The starting design is a nanobody that lies against a largely helical face of its target, a PBS lyase from Nitrospirota, using its framework as well as its CDR loops. Every structure and binding effect described here is a model's prediction, and none is an experimental finding.

Target sequence: MSRYDGDSILRCPFCDSPIEEPKEIMGRFGNTFNGGGCICGAAYVYDRSGHNMGDAYVDVLSLACDGDLDKAWSMTPDEDYEILELTYNTRSHKFGREAVSRGRPSPGFVFVRLKINKDD

Starting nanobody: EVQLQASGGGFVQPGGSLRLSCAASGATFDNYIIGWFRQAPGKEREFVSAIRYGSDRYHYYADSVKGRFTISRDNSKNTVYLQMNSLRAEDTATYYCAWKKLFAGSSVAAYWGQGTQVTVSS

Residues are numbered sequentially along each chain, with no antibody scheme. The nanobody's Ile33, Phe37, Ala98, Lys100 and Trp112 gather around the target's Trp73. In CDR2, Arg52 pairs with the target's Asp55, while Leu102 and Phe103 of CDR3 rest on the target's Tyr57. Each variant swaps nanobody residues in the template, the best design so far, and is compared with it.

What verdict describes the predicted effect on binding of histidine in place of Lys100 and valine in place of Leu102? Decline, and a steep one. The variant has no reliable pose. In the template, Lys100 lies along the target's Trp73 and hydrogen-bonds to its Tyr81 and the backbone of Ala72 and Met75. Histidine probably cannot reach so far, though valine may also give up Leu102's contact with the target's Tyr57.

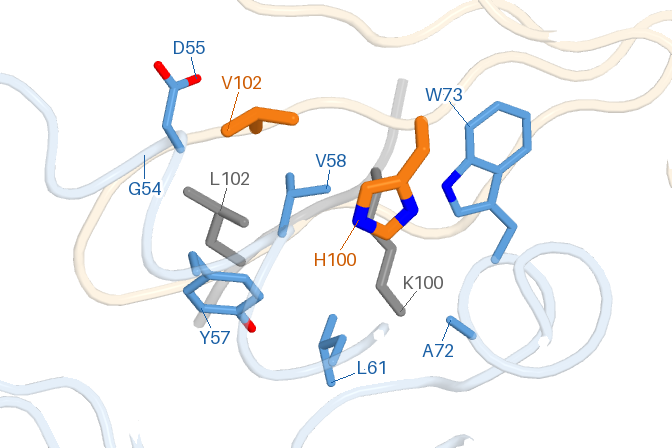
Histidine in place of Lys100 and valine in place of Leu102 near the target's Tyr57, Ala72 and Trp73, with old side chains gray, new ones orange and target residues blue. The close-ups each come from a single predicted structure, whose polar contacts are dashed; a bond that most other predictions lack is treated as absent in the text.

Is valine in place of Ile33, with arginine in place of Phe103, expected to enhance or reduce affinity? Neither. Valine keeps isoleucine's contacts with the target's Val58 and Trp73. Arginine trades packing on the target's Tyr57 for a salt bridge to its Glu85, while Lys100 loses its bond to the target's Ala72. Gains and losses may cancel.

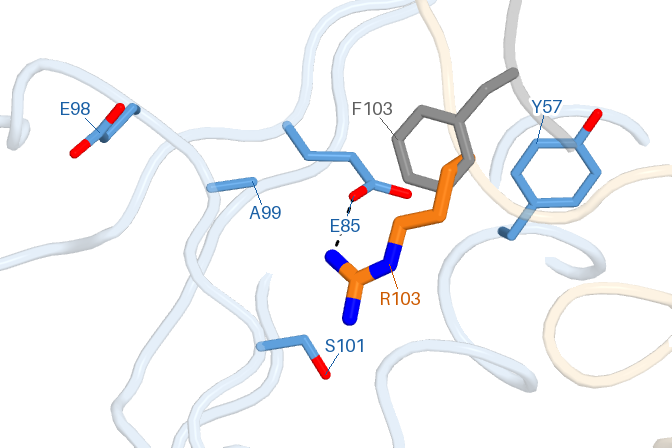
Arginine in place of Phe103, with the target's Tyr57, Glu85 and Glu98.

Does glutamine in place of Arg52, with tyrosine in place of Ala98, help or hurt predicted binding? It hurts badly, and the model cannot place the nanobody with confidence. Glutamine cannot form arginine's salt bridge to the target's Asp55, and tyrosine puts a large ring where a methyl group in CDR3 meets the target's Trp73. Crowding is plausible, but the swaps cannot be separated.

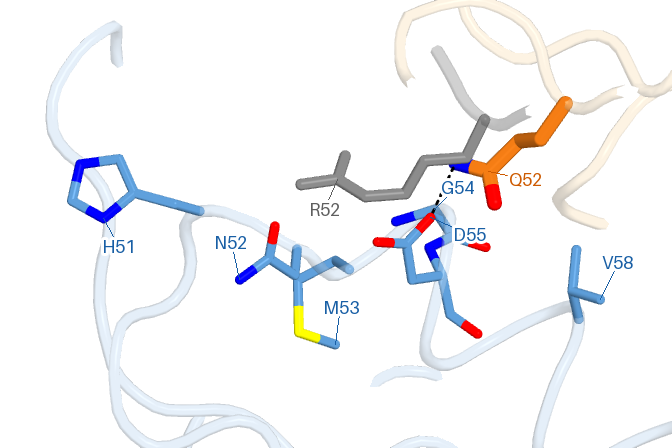
Glutamine in place of Arg52, with the target's Gly54, Asp55 and Val58.

Is a variant with leucine in place of Arg52 and arginines in place of Ser106 and Ser107 a weaker or stronger partner? Much weaker, the model suggests, with no dependable pose. Leucine offers the target's Asp55 no polar partner. The CDR3 serines only graze the target's loop around Thr76, where long, charged replacements may fit poorly.

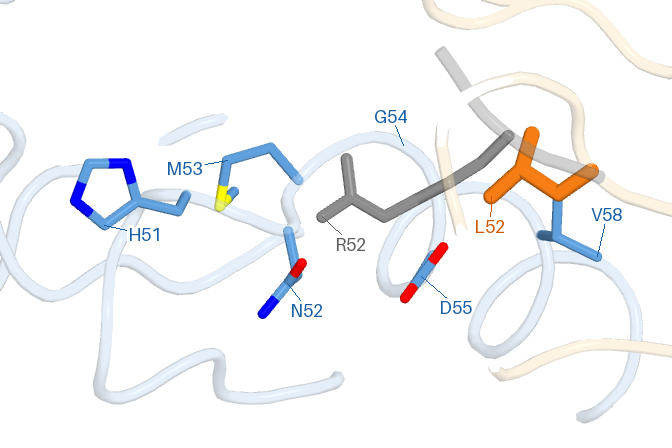
Leucine in place of Arg52, with the target's Asn52, Gly54 and Asp55.

What is predicted for binding with isoleucine in place of Ala98 and alanine in place of Val108? Decline. Again the pose is uncertain. Val108 only brushes the target's Thr76, whereas Ala98 sits against its Trp73, so branched bulk beside that ring is the likelier, though unproven, cause.

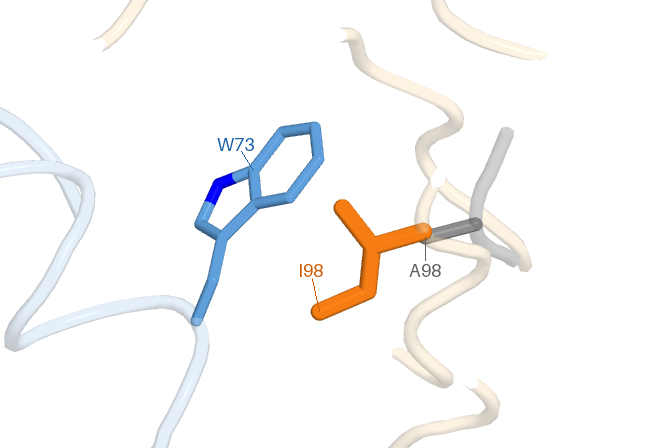
Isoleucine in place of Ala98, with the target's Trp73.

Should serine in place of Asp56 raise or lower predicted affinity? It does neither. This CDR2 aspartate has no lasting contact, and serine adds a hydrogen bond to the target's Asp55. An extra bond need not pay, perhaps because water serves these groups just as well.

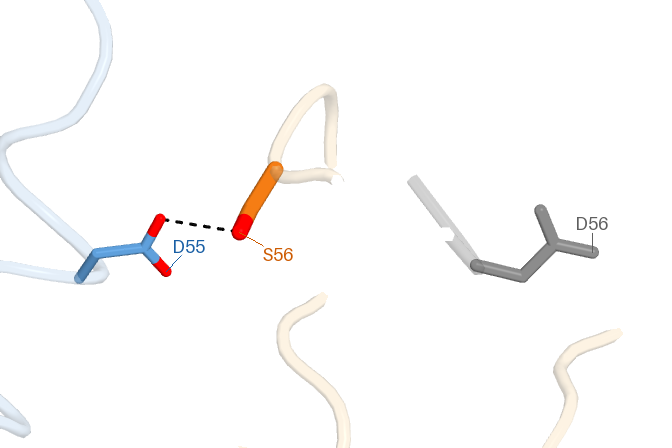
Serine in place of Asp56 by the target's Asp55, with the old binder laid onto the new pose.

Do arginine in place of Gly35 and tyrosine in place of Phe103 help or hurt? They hurt predicted binding severely, leaving no trustworthy pose. Tyrosine merely adds a hydroxyl to the ring that meets the target's Tyr57. Gly35 in CDR1 just touches the target's Trp73, so suspicion falls more on arginine, which may find no room there.

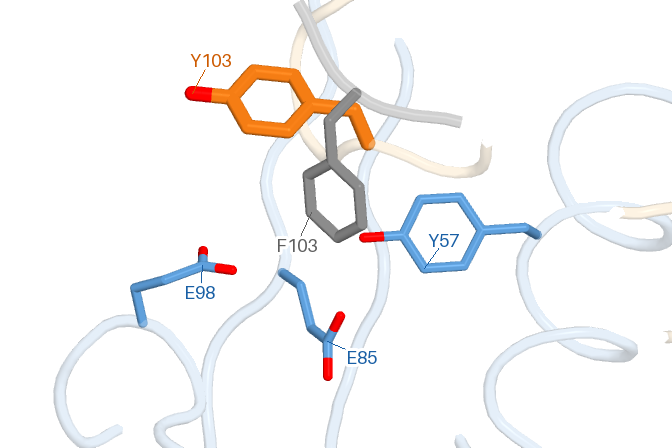
Tyrosine in place of Phe103 near the target's Tyr57, Glu85 and Glu98, with the variant laid onto the earlier design's pose.

Do aspartate in place of Gly54 and lysine in place of Gly105 make a weaker or stronger partner? Stronger, by prediction. Gly54 in CDR2 has no steady contact and Gly105 in CDR3 only skims the target's Asp78. Neither replacement holds on to the target, so direct contacts do not explain the gain. Elsewhere, Arg57 gains a salt bridge to the target's Asp55, and Tyr58 takes over from Tyr60 against the target's Asn31. Replacing flexible glycines may reshape the loops. Both swaps enter the template.

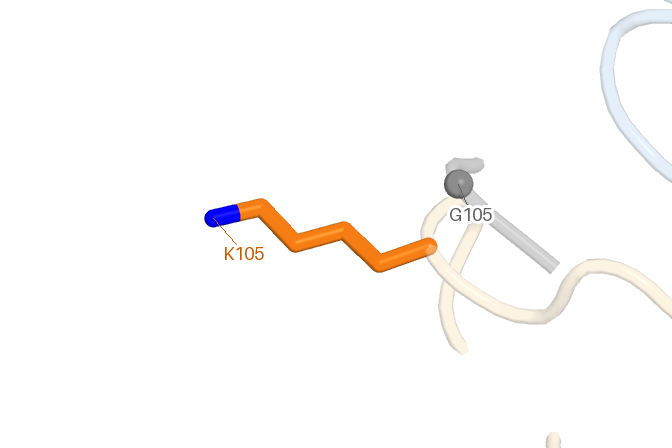
Lysine in place of Gly105, with no target residue close enough to be drawn.

Which word sums up the computed effect on binding of serine in place of Ala109? Decline, a large one. This CDR3 alanine nestles against the target's Ser74, Met75 and Thr76, its backbone bonded to Thr76. Serine bonds to the Met75 backbone but loses the Ser74 contact and the Thr76 bond, and Arg57 lets go of the target's Asp55. Even a hydroxyl seems enough to disturb this close fit.

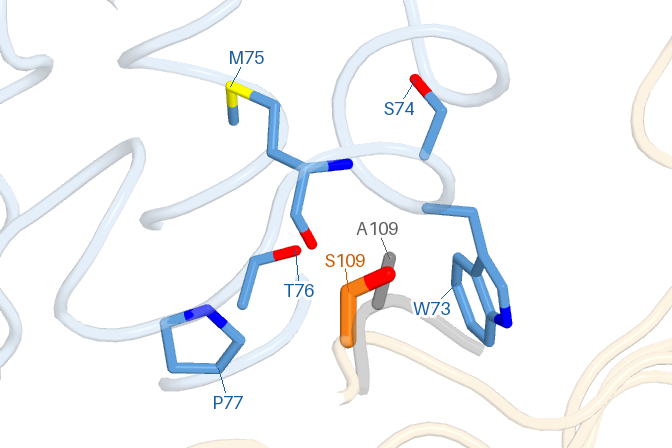
Serine in place of Ala109, with the target's Ser74, Met75 and Thr76.

Are alanine in place of Ser55, leucine in place of Ala98 and isoleucine in place of Leu102 expected to enhance or reduce affinity? To reduce it greatly, with no settled pose. Ser55 lightly touches the target's Asp55, and Leu102 covers its Gly54, Tyr57 and Val58, so either swap could matter. Yet once more a larger residue at 98, beside the target's Trp73, accompanies a loss.

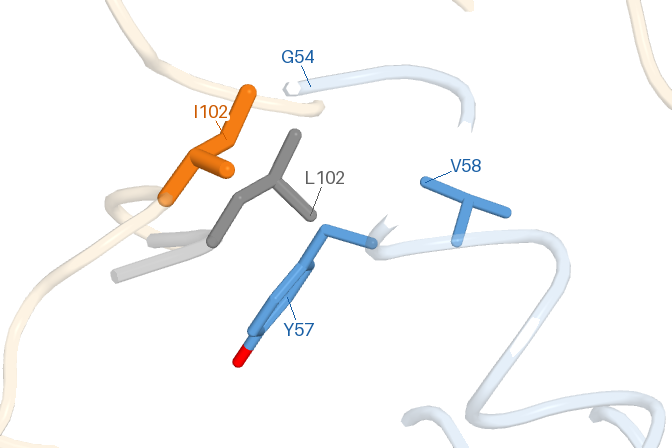
Isoleucine in place of Leu102, with the target's Gly54, Tyr57 and Val58.

Do proline in place of Ile34, arginine in place of Phe103 and glycine in place of Ser107 help or hurt? They help predicted binding greatly. Arginine keeps phenylalanine's contact with the target's Tyr57 while forming a salt bridge to its Glu85. Proline gives up a faint touch on the target's Trp73, and glycine, like serine, only grazes its Thr76 loop. Ala50 and Tyr53 gain contacts, while Arg57 loses its own. Since the same arginine brought no gain alongside valine at 33, loop shape may matter too. All three swaps join the template.

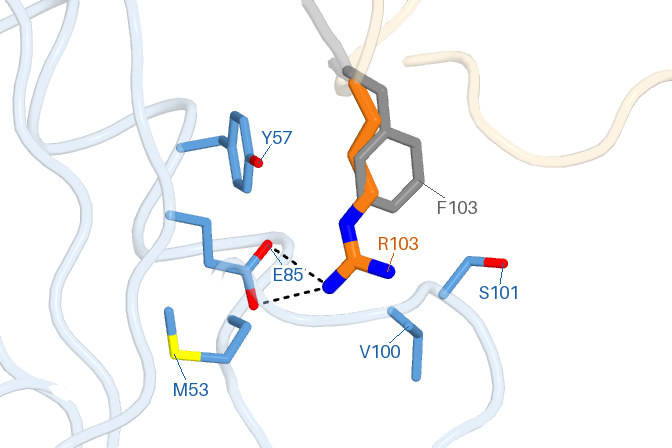
Arginine in place of Phe103, with the target's Tyr57, Glu85 and Val100.

Is the nanobody a weaker or stronger partner with glycine in place of Arg52, threonine in place of Asp54 and isoleucine in place of Lys100? Far weaker, according to the model. Glycine loses the salt bridge to the target's Asp55. Threonine loses the hydrogen bonds that Asp54 by now makes to the backbone of the target's Gly54 and Asp55. Isoleucine still lies on the target's Trp73 but makes none of lysine's bonds. Stripping polar links from both loops probably explains the fall.

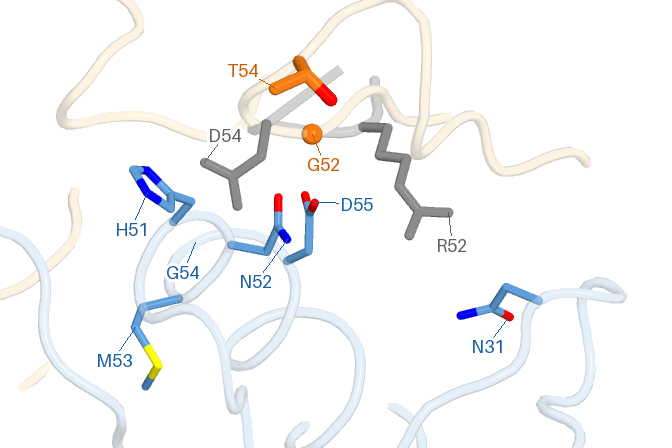
Threonine in place of Asp54 and glycine in place of Arg52, with the target's Asn52, Gly54 and Asp55.

What, is the predicted binding consequence of arginine in place of Lys101? None. Neither side chain at this CDR3 position keeps contact with the target, and the charge stays the same.

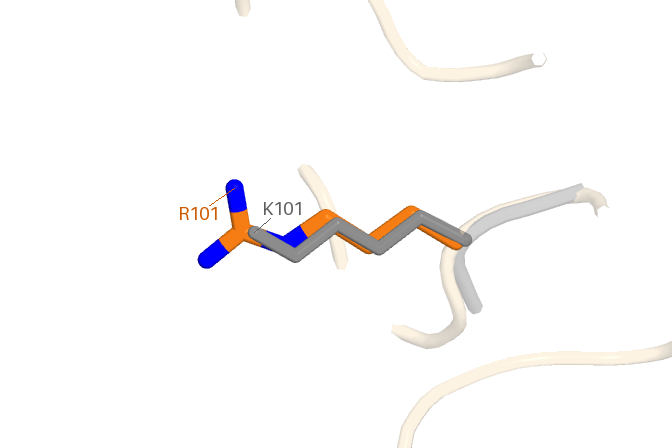
Arginine in place of Lys101, with no target residue near enough to be drawn.

Are serine in place of Lys105 and asparagine in place of Ala110 expected to enhance or reduce affinity? To reduce it. In this template Lys105 forms a salt bridge with the target's Glu98, which serine cannot keep. Where alanine lightly touches the target's Trp73, asparagine bonds to the backbone of Trp73 and Met75, but Ala98 loses its backbone bond to Trp73. The new bonds apparently do not cover the losses.

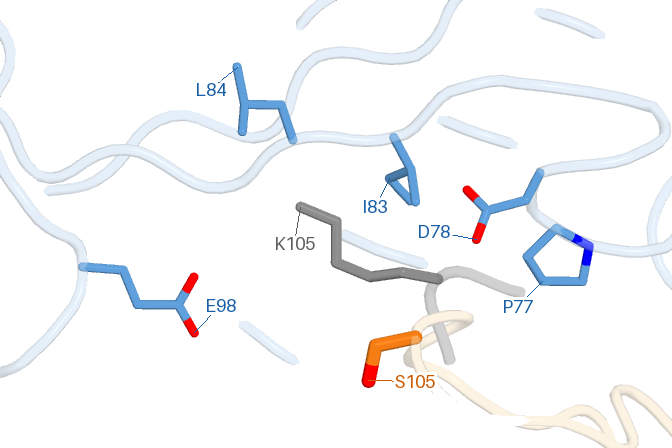
Serine in place of Lys105, with the target's Asp78, Ile83 and Glu98.

Do phenylalanine in place of Leu102, serine in place of Arg103 and glycine in place of Ser106 help or hurt predicted binding? Neither. Phenylalanine spreads beyond the target's Tyr57 onto its Met53 and Gly54. Serine gives up the bridge to the target's Glu85, glycine loosens contact with its Asp78, and Asp54 loses bonds to the target backbone. Broader packing may offset the lost polar contacts.

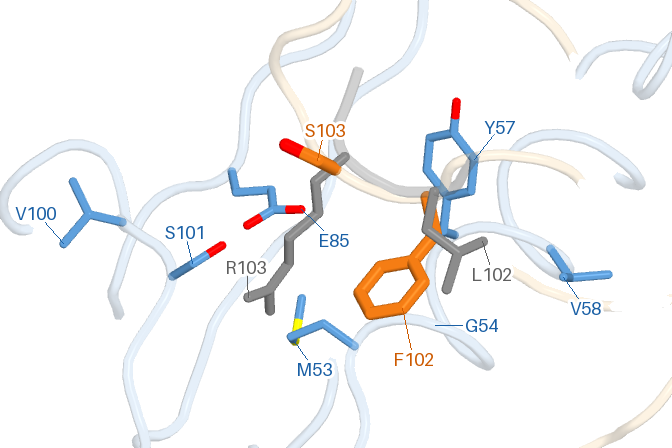
Phenylalanine in place of Leu102 and serine in place of Arg103, with the target's Met53, Tyr57 and Glu85.

Do proline in place of Ile33, serine in place of Tyr53 and asparagine in place of Gly107 yield a weaker or stronger partner? A much weaker one is predicted, and the pose shifts. Proline keeps the target's Val58 but leaves its Trp73. Serine trades tyrosine's packing on the target's Gly54 for bonds to its Asn52 and Asp55, while asparagine makes no lasting contact. Asp54 also loses bonds to the target backbone. The new polar contacts seem a poor exchange for the original seating.

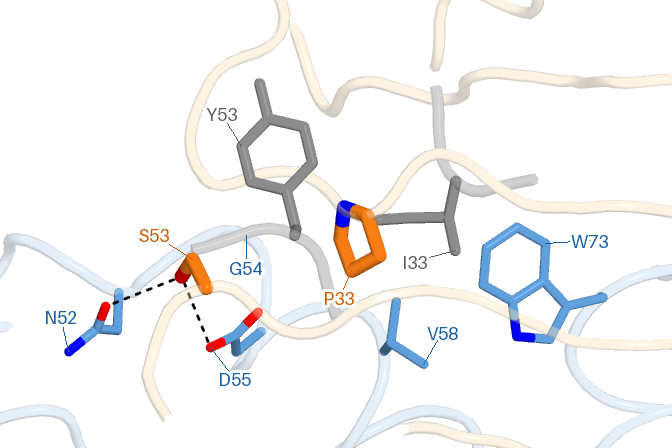
Proline in place of Ile33 and serine in place of Tyr53, with the target's Asp55, Val58 and Trp73.

What verdict fits the predicted binding effect of threonine in place of Arg52? Improvement. The salt bridge to the target's Asp55 becomes a hydrogen bond, and threonine also packs against the target's Gly54. Ser55 gains a bond to Asp55 and Asp54 one to the target's Met53 backbone, though some other CDR2 contacts lapse. A compact polar residue may let the loop settle better, and the positive charge proves dispensable. The template takes this swap.

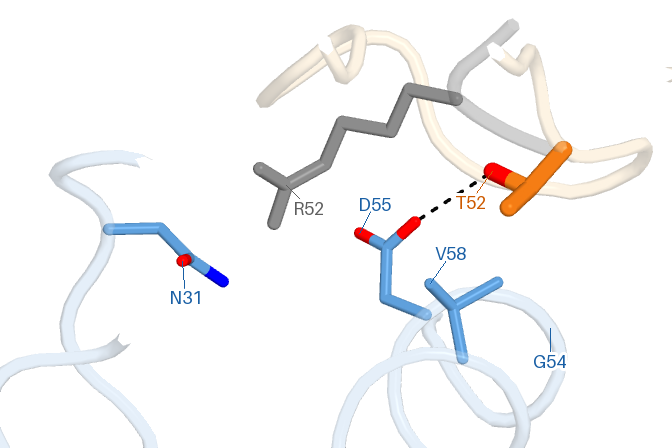
Threonine in place of Arg52, with the target's Gly54, Asp55 and Val58.

Is asparagine in place of Thr52, with valine in place of Tyr53, expected to enhance or reduce affinity? To reduce it. Asparagine preserves threonine's contacts with the target's Gly54 and Asp55. Valine, however, loses tyrosine's packing on the target's Gly54 and Arg102, and Asp54 loses its hold on the target's Asn52 and Met53. The missing ring is the likelier cause, although it is not tested alone.

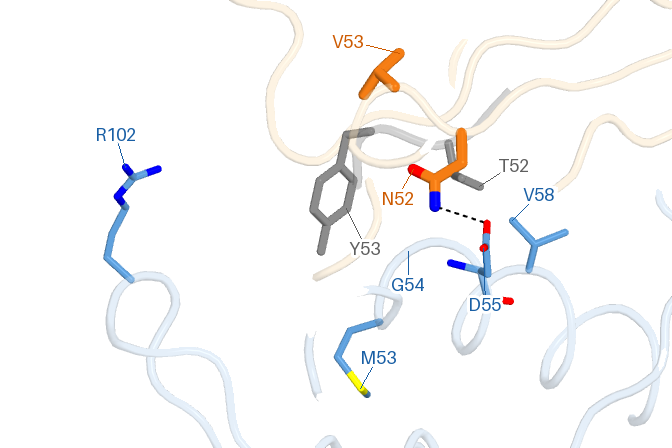
Asparagine in place of Thr52 and valine in place of Tyr53, with the target's Gly54, Asp55 and Arg102.

The best design overall carries Pro34, Thr52, Asp54, Arg103, Lys105 and Gly107. It is predicted to bind far better than the starting nanobody, with a confidently modelled interface.

Final nanobody: EVQLQASGGGFVQPGGSLRLSCAASGATFDNYIPGWFRQAPGKEREFVSAITYDSDRYHYYADSVKGRFTISRDNSKNTVYLQMNSLRAEDTATYYCAWKKLRAKSGVAAYWGQGTQVTVSS

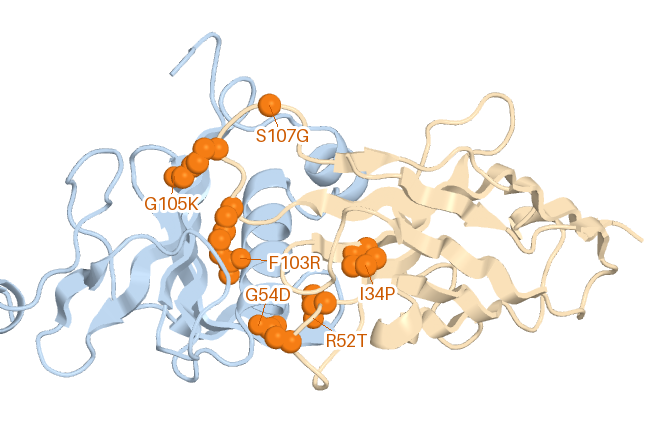
The whole final complex, with the target pale blue, the binder pale orange and side chains that differ from the start as orange spheres.

For this target, the predictions favor a close fit around its Trp73, supplied by the nanobody's Ile33, Phe37, Ala110 and Trp112, with a long Lys100 reaching past the ring to hydrogen-bond. Nearby, Arg45 pairs with the target's Asp70. Against the target's helix at Gly54 and Asp55, they favor a compact polar Thr52, an aromatic Tyr53, and hydrogen bonding from Asp54 and Ser55. In CDR3, they favor a sizeable hydrophobic residue at 102 on the target's Tyr57, with positive charges at 103 and 105 facing its Glu85 and Glu98.

The predictions argue against serine at 109 and, less certainly because these swaps come with others, against bulk at 35 or 98, shortening Lys100 and removing the ring of Tyr53. They give little reward for an added hydrogen bond by itself, least of all when it comes at the cost of existing packing.